Swaps at the interface of a minibinder and a DUF5675 domain-containing protein

The target is a DUF5675 domain-containing protein from Bacteria, and the binder covers a mixed patch of its surface. One part is a helix, where Ser114, Ile115, Phe118 and Lys119 face the binder. Beside it lie strand residues Lys68, Arg69 and Ile101, and around these run loops that include Lys66, Phe67, the stretch from His88 to Ser94, Thr96, Phe112 and Asn113. The patch is rich in positive charge, from Lys66, Lys68, Arg69, Arg91 and Lys119, with greasy side chains set between the charges and a good deal of exposed loop backbone.

Target sequence: MKKMIIKRIEEIKDATIGVFSIFDELGDELLTGYTLEPEGPDTTVSNQDKRIPQGRYNAVWSYSPKFKRKLPLLFNEAVSKDRRILIHQGRYGSDTSGCIIIGSDLGKNGIFNSIKKFKEFLEVVKFDDFIVEIDNAGAI

The binder is a 63-residue minibinder. Its first helix lies against the target's helix, and its second and third strands, with the loop joining them, run along the target's loops.

Starting binder sequence: QRYIFKLNEIKQLDTVDRVEEARKKLGYEDVNFDADVDGNYFIEVESEEEGKEILEKLKKLYQ

Modelled complex:
């Protein structure tokens, strides 16, 4: 099972910037990029405009009417599927649920080339289930 | 100095897959085609003239 590791490295106004890597089952790095999530502190509570807690998540595929496609849905024992934490494309901030935006580059207040990175991500994970590990690097 | 041109008037450009297909078909390898969290698509360029040209070519592709 592939593993996505997200290291949250910086808070900016209303957002958390991270870096991600995806590893195959042998531990070889397949893809890297940037993440954008809501600001801290970590919370299990929905609709607080806050990021999900650091830790280990299962990622399964769920249809999103908003995006008209299947997207990864994150959950664990503390954060249920009902919170609807998705990985998807975007530019600024995140929704009130705490979704994770991925992109190729960082800008002043957002993430750039999100569509390109999302397509690369889909080619790597191929709609298989995977593991997401989220780490608050340092005192973030 | 970035200029944003929204793509929402082009009804066919309503998914990541369709936007990426159009970008590749027209050869815009170095142009940022992107989306917001609400699934709205746009292009981002350093020149207003470039953005207008790209938007016109996209409209012509789906006329």
């Amino acid at each position: 099972m592939k593993k996505m590791i997200i290291k949250r490295i910086e808070e900016i106004k209303d957002a958390t910037i991270g870096v991600f890597s995806i590893f195959d089952e042998l531990g070889d790095e397949l893809l890297t990029g940037y993440t954008l999530e809501p600001e801290g502190p970590d919370t299990t509570v929905s609709n607080q405009d806050k990021r999900i807690p650091q830790g280990r998540y299962n990622a399964v595929w769920s249809y999103s009417p908003k995006f008209k496609r299947k997207l990864p849905l994150l959950f664990n024992e503390a954060v249920s599927k009902d919170r609807r934490i998705l990985i998807h494309q975007g530019r600024y901030g995140s929704d009130t649920s705490g979704c994770i935006i991925i992109g190729s580059d960082l800008g002043k207040n957002g993430i750039f080339n999100s569509i390109k990175k999302f397509k690369e991500f889909l080619e790597v994970v191929k709609f298989d289930d995977f593991i997401v590990e989220i780490d608050n690097a340092g005192a973030i | 100095q970035r200029y944003i041109f929204k793509l929402n008037e082009i009804k066919q450009l309503d998914t990541v897959d369709r936007v990426e297909e159009a970008r590749k078909k027209l050869g815009y390898e170095d142009v940022n085609f992107d989306a917001d969290v609400d699934g709205n698509y746009f292009i981002e360029v350093e020149s207003e003239e470039e953005g207008k040209e790209i938007l016109e070519k996209l409209k012509k592709l789906y006329q």

In the starting model, the binder's acids answer the target's bases: Asp14 pairs with Lys68, Asp17 with Arg69 and Lys119, and Asp34 and Glu44 with Arg91. Val16 and Ala35 supply apolar contact around Ile115. The structures and the binding effects described here are plausible, but all of them are computed and none has been measured. Each trial makes one swap in the best design so far, called the baseline.

The first trial swaps aspartate 34 to glutamate, on the binder's second strand. The aspartate forms a salt bridge with target Arg91, and its side chain hydrogen-bonds to the backbone of Asn113, Ser114 and Ile115. The swap is predicted to leave binding about the same, so the baseline stands. Glu34 still lies against Arg91 and keeps a hydrogen bond to the Asn113 backbone, but the salt bridge is gone. Keeping the negative charge probably explains why so little changes overall.

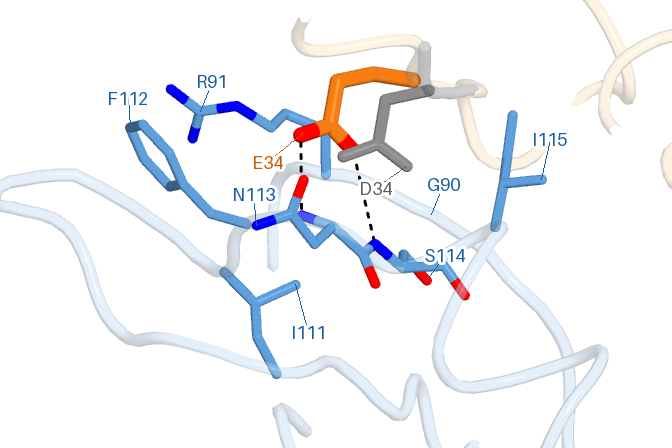
Close-up of aspartate 34 to glutamate, with the old side chain in gray, the new one in orange and target residues including Arg91, Asn113 and Ser114 in blue. Dashes in these pictures mark polar contacts in a single prediction; the text counts only contacts that most of the models share.

The next trial turns to the loop between the strands and swaps valine 37 to glutamate. The valine rests on target residues His88 and Ile101, while its backbone hydrogen-bonds to Lys66. The swap is predicted to improve binding, and it becomes part of the baseline. The Glu37 side chain hydrogen-bonds to the backbone of Arg91 and Tyr92 and still touches Ile101. A likely reason is polarity: glutamate can hydrogen-bond to exposed loop backbone, and valine's side chain cannot.

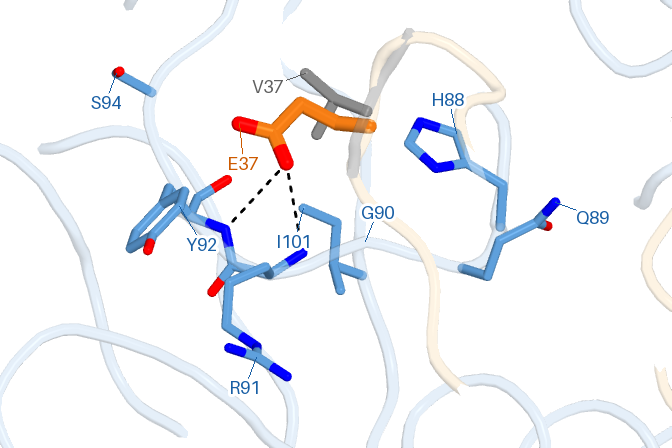
Close-up of valine 37 to glutamate, with target residues including Arg91, Tyr92 and Ile101.

Next door, aspartate 36 is swapped to leucine. The aspartate sits near Phe67, Gln89, Gly90 and Arg91 of the target without close contact to any of them. This design is predicted to bind worse, and the baseline is kept. Leu36 does gain contact with Arg91 and Tyr92, but Glu37 loses its hydrogen bonds to the backbone of those same two residues. The new apolar contact probably does not repay that polar loss.

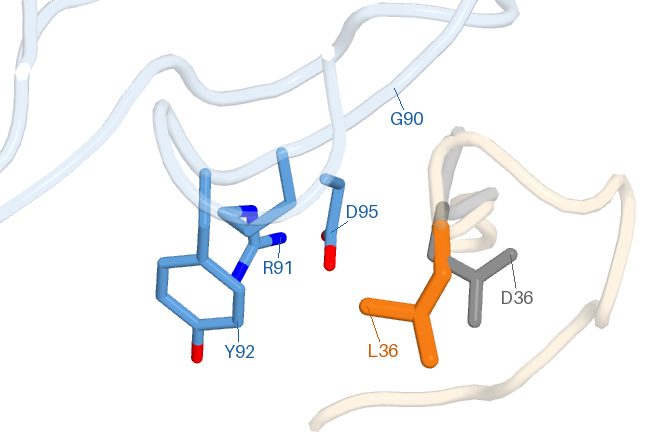
Close-up of aspartate 36 to leucine, with target residues Gly90, Arg91, Tyr92 and Asp95.

On the binder's first helix, valine 16 is swapped to proline. The valine nestles among Gln89, Ile115, Phe118 and Lys119 of the target. The predicted effect is strongly negative, and the swap is dropped. The model no longer settles on a reliable placement of the binder, so there are no new contacts to read. Proline's rigid ring may simply suit this spot poorly, though the model cannot show how.

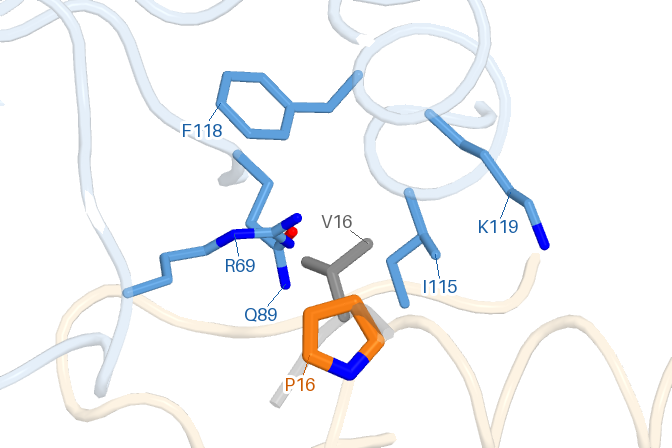
Close-up of valine 16 to proline, with target residues including Gln89, Ile115, Phe118 and Lys119.

One turn further along the helix, glutamate 20 is swapped to glutamine. The glutamate lies against Ile115 and Lys119 on the target's helix. The swap is predicted to impair binding severely, and the baseline does not move. Again the complex has no dependable pose. Glutamine is nearly the same size but neutral, so the missing negative charge beside Lys119 is the natural suspect.

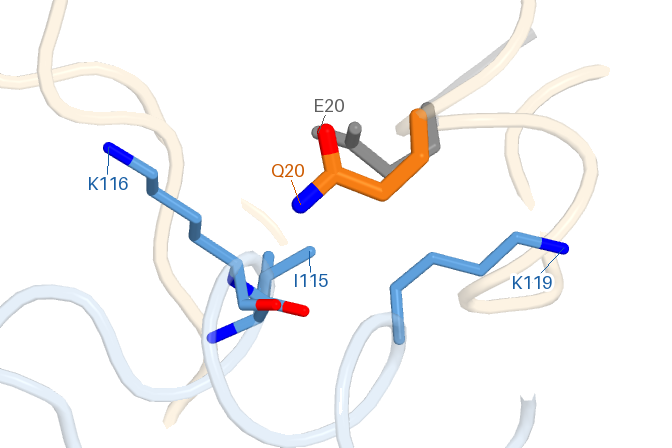
Close-up of glutamate 20 to glutamine, with target residues Ile115, Lys116 and Lys119.

The same glutamate 20 is then swapped to isoleucine, which trades the charge for a branched, greasy side chain beside Ile115 and Lys119. This version, too, is predicted to bind far worse and is set aside. No trustworthy pose emerges. Like glutamine, isoleucine offers Lys119 no opposite charge, which may be the shared fault.

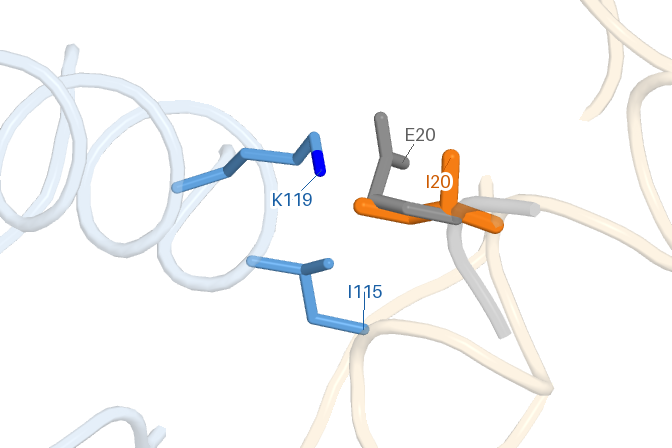
Close-up of glutamate 20 to isoleucine, with target residues Ile115 and Lys119.

Back in the loop, glutamate 37 is swapped to tyrosine. The glutamate's side chain hydrogen-bonds to the backbone of Arg91 and Tyr92 and touches Tyr92 and Ile101. The predicted effect is negative, and large, so glutamate stays. The model gives no pose worth interpreting. Tyrosine is bulkier and uncharged, and it may not fit where glutamate does.

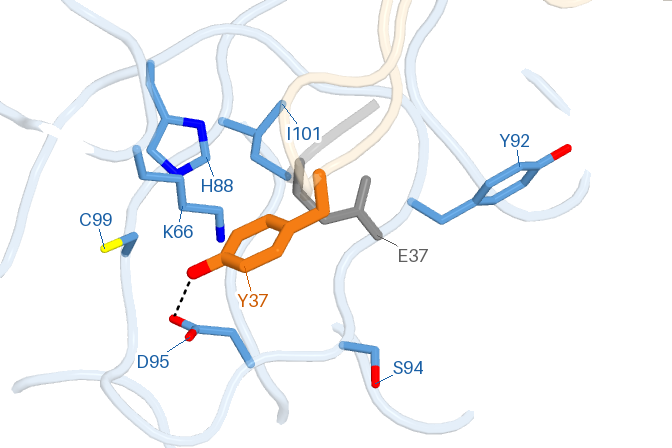
Close-up of glutamate 37 to tyrosine, with target residues including Tyr92, Ser94 and Ile101.

At the start of the binder's third strand, glycine 39 is swapped to alanine. The glycine, with no side chain, only comes near Phe67 of the target. The swap is predicted to improve binding by a wide margin, and it is carried forward. Ala39 now makes contact with Phe67, Asp38 forms a salt bridge with Lys66, and Val19 reaches Ile115. The added methyl group plausibly gives Phe67 a small apolar partner, though that alone seems modest for so large a gain.

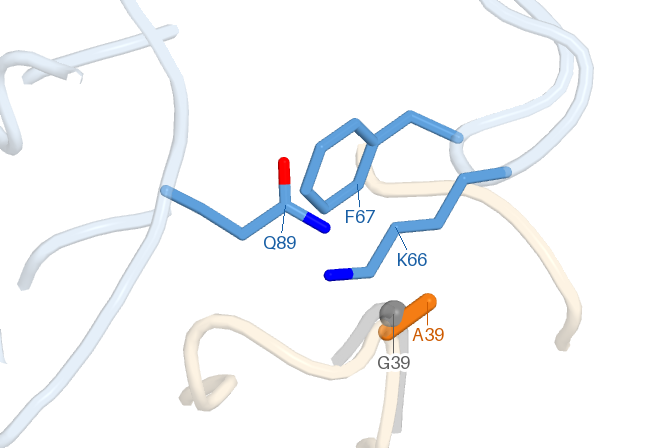
Close-up of glycine 39 to alanine, with target residues Lys66, Phe67 and Gln89.

Phenylalanine 33, on the second strand, is swapped to tyrosine. The phenylalanine sits close to target Ile115 without truly pressing on it. The variant is predicted to bind worse, and the baseline is unchanged. Tyr33 does contact Ile115, but Val16 loses its hold on Gln89 and Ile115, and Asp17 loses its salt bridge with Arg69. The extra hydroxyl adds size and polarity, which may be enough to disturb the neighboring helix.

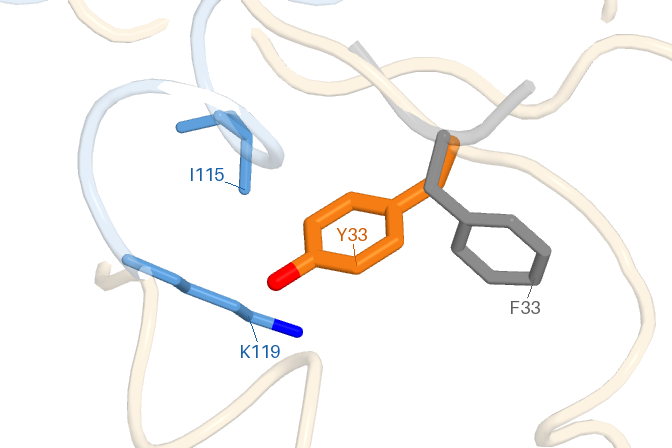
Close-up of phenylalanine 33 to tyrosine, with target residues Ile115 and Lys119.

Glutamate 20 comes up again, this time swapped to proline. In the current baseline the glutamate lies against Lys119. Binding is predicted to be far worse, so the glutamate remains. The model yields no reliable pose. Proline removes the negative charge, as glutamine and isoleucine do, and its rigid ring is also a poor guest within a helix.

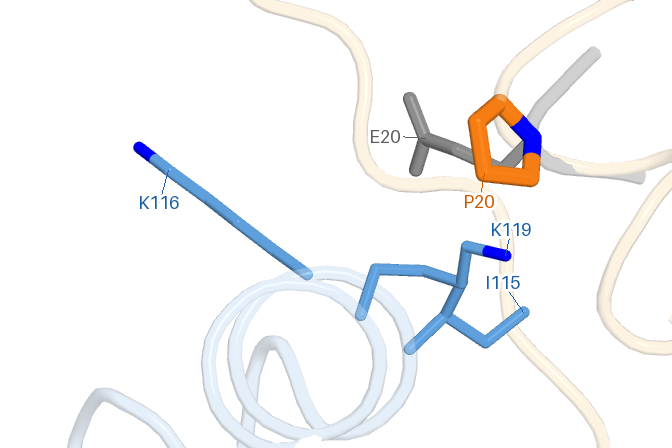
Close-up of glutamate 20 to proline, with the variant laid onto the earlier design's pose and target residues Ile115, Lys116 and Lys119.

Alanine 39 is next swapped to methionine, a much longer apolar side chain at the spot that touches Phe67. The predicted effect is strongly negative, and alanine is retained. Met39 still contacts Phe67, and a few contacts appear elsewhere, but Val19 loses Ile115, Ala35 loses Gln89, and Tyr41 loses its hydrogen bond to Gln89. Methionine's extra bulk may push the strand out of its best position.

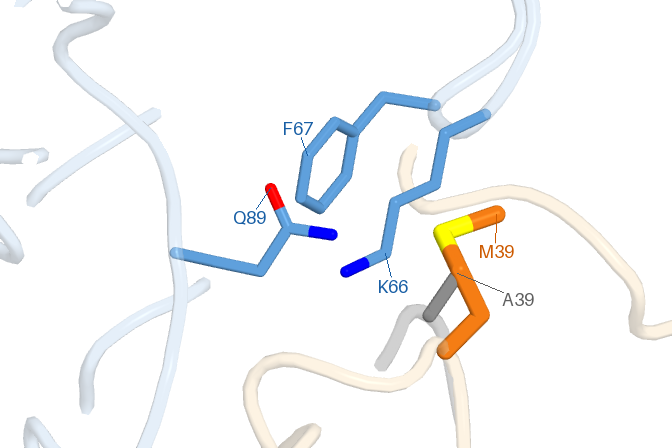
Close-up of alanine 39 to methionine, with target residues Lys66, Phe67 and Gln89.

On the second strand, alanine 35 is swapped to phenylalanine. The alanine fits against Gln89 and Ile115 of the target. This swap is predicted to impair binding severely and goes no further. The complex loses any dependable pose. Size is the probable trouble, since a large aromatic ring takes the place of a single methyl group.

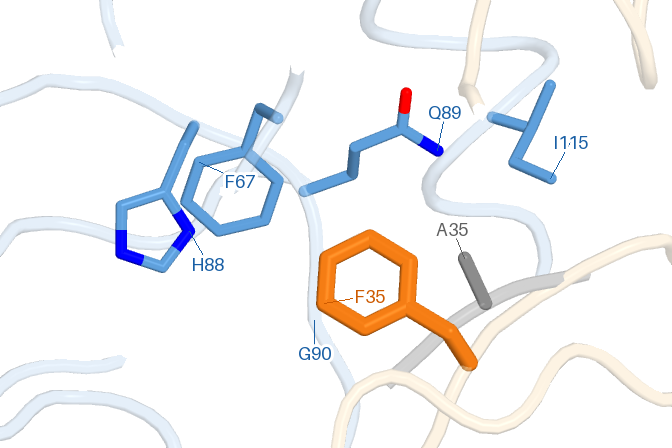
Close-up of alanine 35 to phenylalanine, with target residues including Phe67, Gln89 and Ile115.

Valine 16 returns, swapped to tryptophan. In the baseline it touches Gln89, Ile115 and Lys119. The design is predicted to bind much worse, and valine keeps its place. Trp16 spreads over Arg69, Ile115, Phe118, Lys119 and Leu122, yet Asp17 loses its salt bridge with Lys119 and Val19 loses Ile115. The large ring system probably gains its own contacts at the expense of its neighbors'.

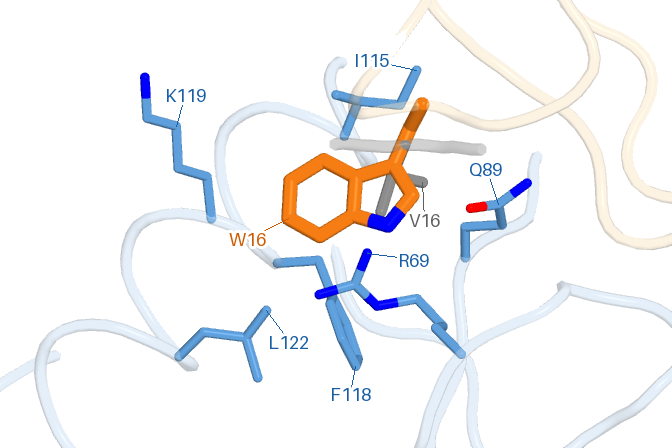
Close-up of valine 16 to tryptophan, with target residues including Ile115, Phe118, Lys119 and Leu122.

Glutamate 37 is now swapped to glutamine. The glutamate's side chain hydrogen-bonds to the backbone of Arg91, Tyr92 and Gly93, and its own backbone bonds to Lys66. The swap is predicted to impair binding, and the baseline holds. Gln37 keeps just a side-chain hydrogen bond to the Ser94 backbone. On the helix, Asp17 loses its salt bridge with Lys119, while the binder's Arg23 and Lys24 come close to that same positive lysine. Loss of the negative charge at 37 is the likeliest root, as the two side chains are so alike in size.

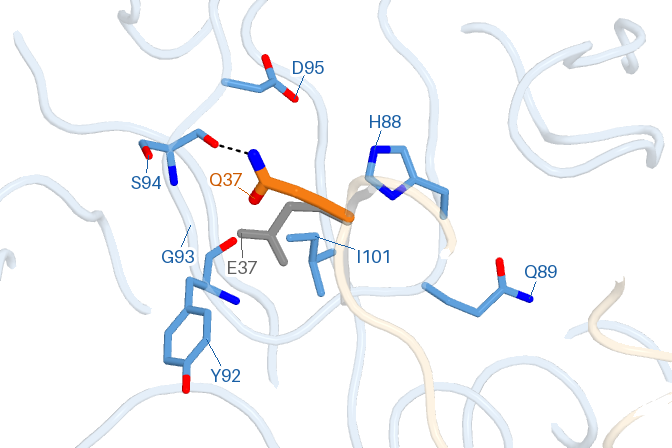
Close-up of glutamate 37 to glutamine, with target residues including Tyr92, Gly93, Ser94 and Ile101.

Just before the first helix, threonine 15 is swapped to phenylalanine. The threonine lies against Lys68 of the target. Binding is predicted to be far worse, so threonine stays. Phe15 still touches Lys68, but Val16 loses Gln89 and Asp17 loses its salt bridge with Lys119. A bulky aromatic may crowd the start of the helix, though these contacts do not fully account for so large a drop.

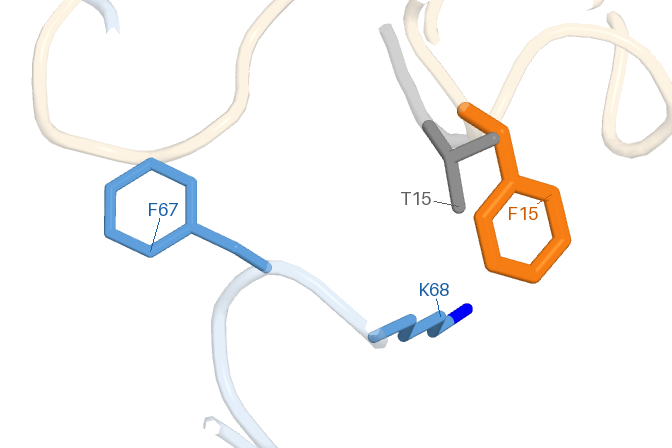
Close-up of threonine 15 to phenylalanine, with target residues Phe67 and Lys68.

Valine 16 is then swapped to methionine, which is longer but slimmer than tryptophan. The valine touches Gln89, Ile115 and Lys119. The swap is predicted to improve binding, and methionine enters the baseline. Met16 keeps all of those contacts and adds Phe118, while Asn32 reaches Asn113, Glu37 reaches Thr96 and Tyr41 reaches Gln89. A long, flexible apolar side chain can plausibly cover more of this greasy patch without tryptophan's bulk.

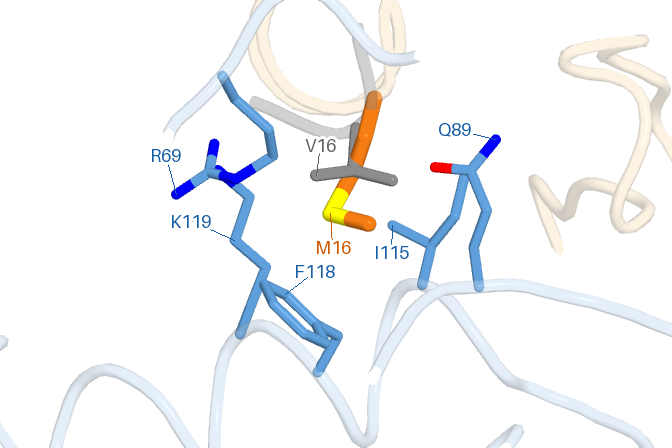
Close-up of valine 16 to methionine, with target residues including Gln89, Ile115, Phe118 and Lys119.

Glutamate 37 is swapped to aspartate, which keeps the charge on a shorter side chain. The glutamate's side chain hydrogen-bonds to the backbone from Arg91 through Ser94 and to the side chain of Ser94. The variant is predicted to bind worse, and glutamate is kept. Asp37 holds the backbone of Arg91, Tyr92 and Gly93 but loses both bonds to Ser94, and Asn32 loses its hydrogen bond to Asn113. The shorter reach is the likely reason.

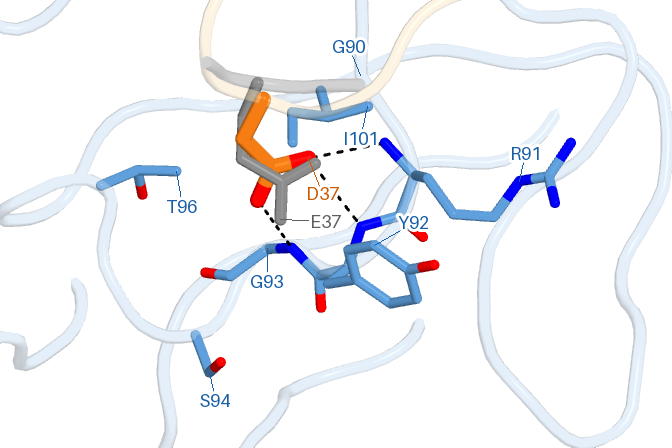
Close-up of glutamate 37 to aspartate, with target residues including Arg91, Tyr92, Gly93 and Ser94.

The best design overall is therefore the one that carries valine 16 to methionine, valine 37 to glutamate and glycine 39 to alanine. It is predicted to bind far better than the starting design.

Final binder sequence: QRYIFKLNEIKQLDTMDRVEEARKKLGYEDVNFDADEDANYFIEVESEEEGKEILEKLKKLYQ

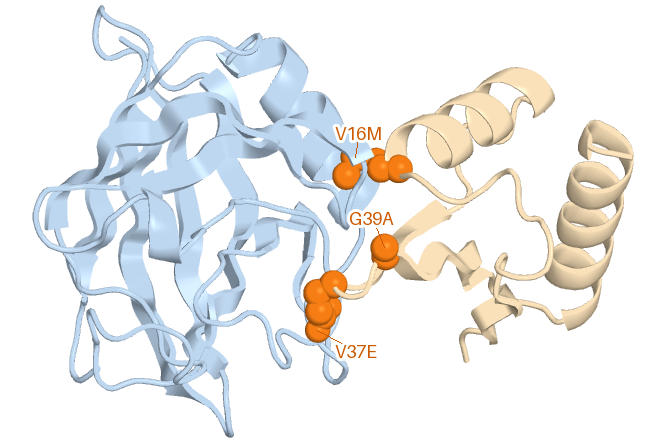
The whole final complex, with the target in pale blue, the binder in pale orange and the side chains that differ from the start as orange spheres.

What the predictions favor on this target is a binder that meets its bases with acids and its loop backbone with a well-placed polar side chain. Position 37 shows this most clearly: glutamate is preferred to valine, tyrosine, glutamine and aspartate, which suggests that both charge and length count there. Position 20 wants its glutamate near Lys119, since glutamine, isoleucine and proline all fare far worse. At position 34, aspartate and glutamate rank about equally, so an acid facing Arg91 seems to suffice, though no neutral residue is tried. Asp14, Asp17, Asp38 and Glu44 also pair with target bases in the final model, but they are never swapped, so their worth is inferred from contacts alone.

The apolar positions reward a measured fit. Position 16 favors a long, flexible side chain against Ile115 and Phe118, with methionine ahead of valine and both well ahead of tryptophan and proline. Position 39 favors alanine against Phe67, over both glycine and methionine. Position 35 favors a small residue beside Gln89 and Ile115, as alanine far outranks phenylalanine. Threonine at 15, phenylalanine at 33 and aspartate at 36 each outrank the one alternative tried, which is thinner evidence.

The swaps to avoid, then, are large aromatics at 15, 16, 35 and 37, proline at 16 and 20, and any loss of negative charge at 20 or 37. A new contact at the swapped residue is a poor guide by itself: several variants gain one and are still predicted to bind worse, often as neighboring contacts disappear.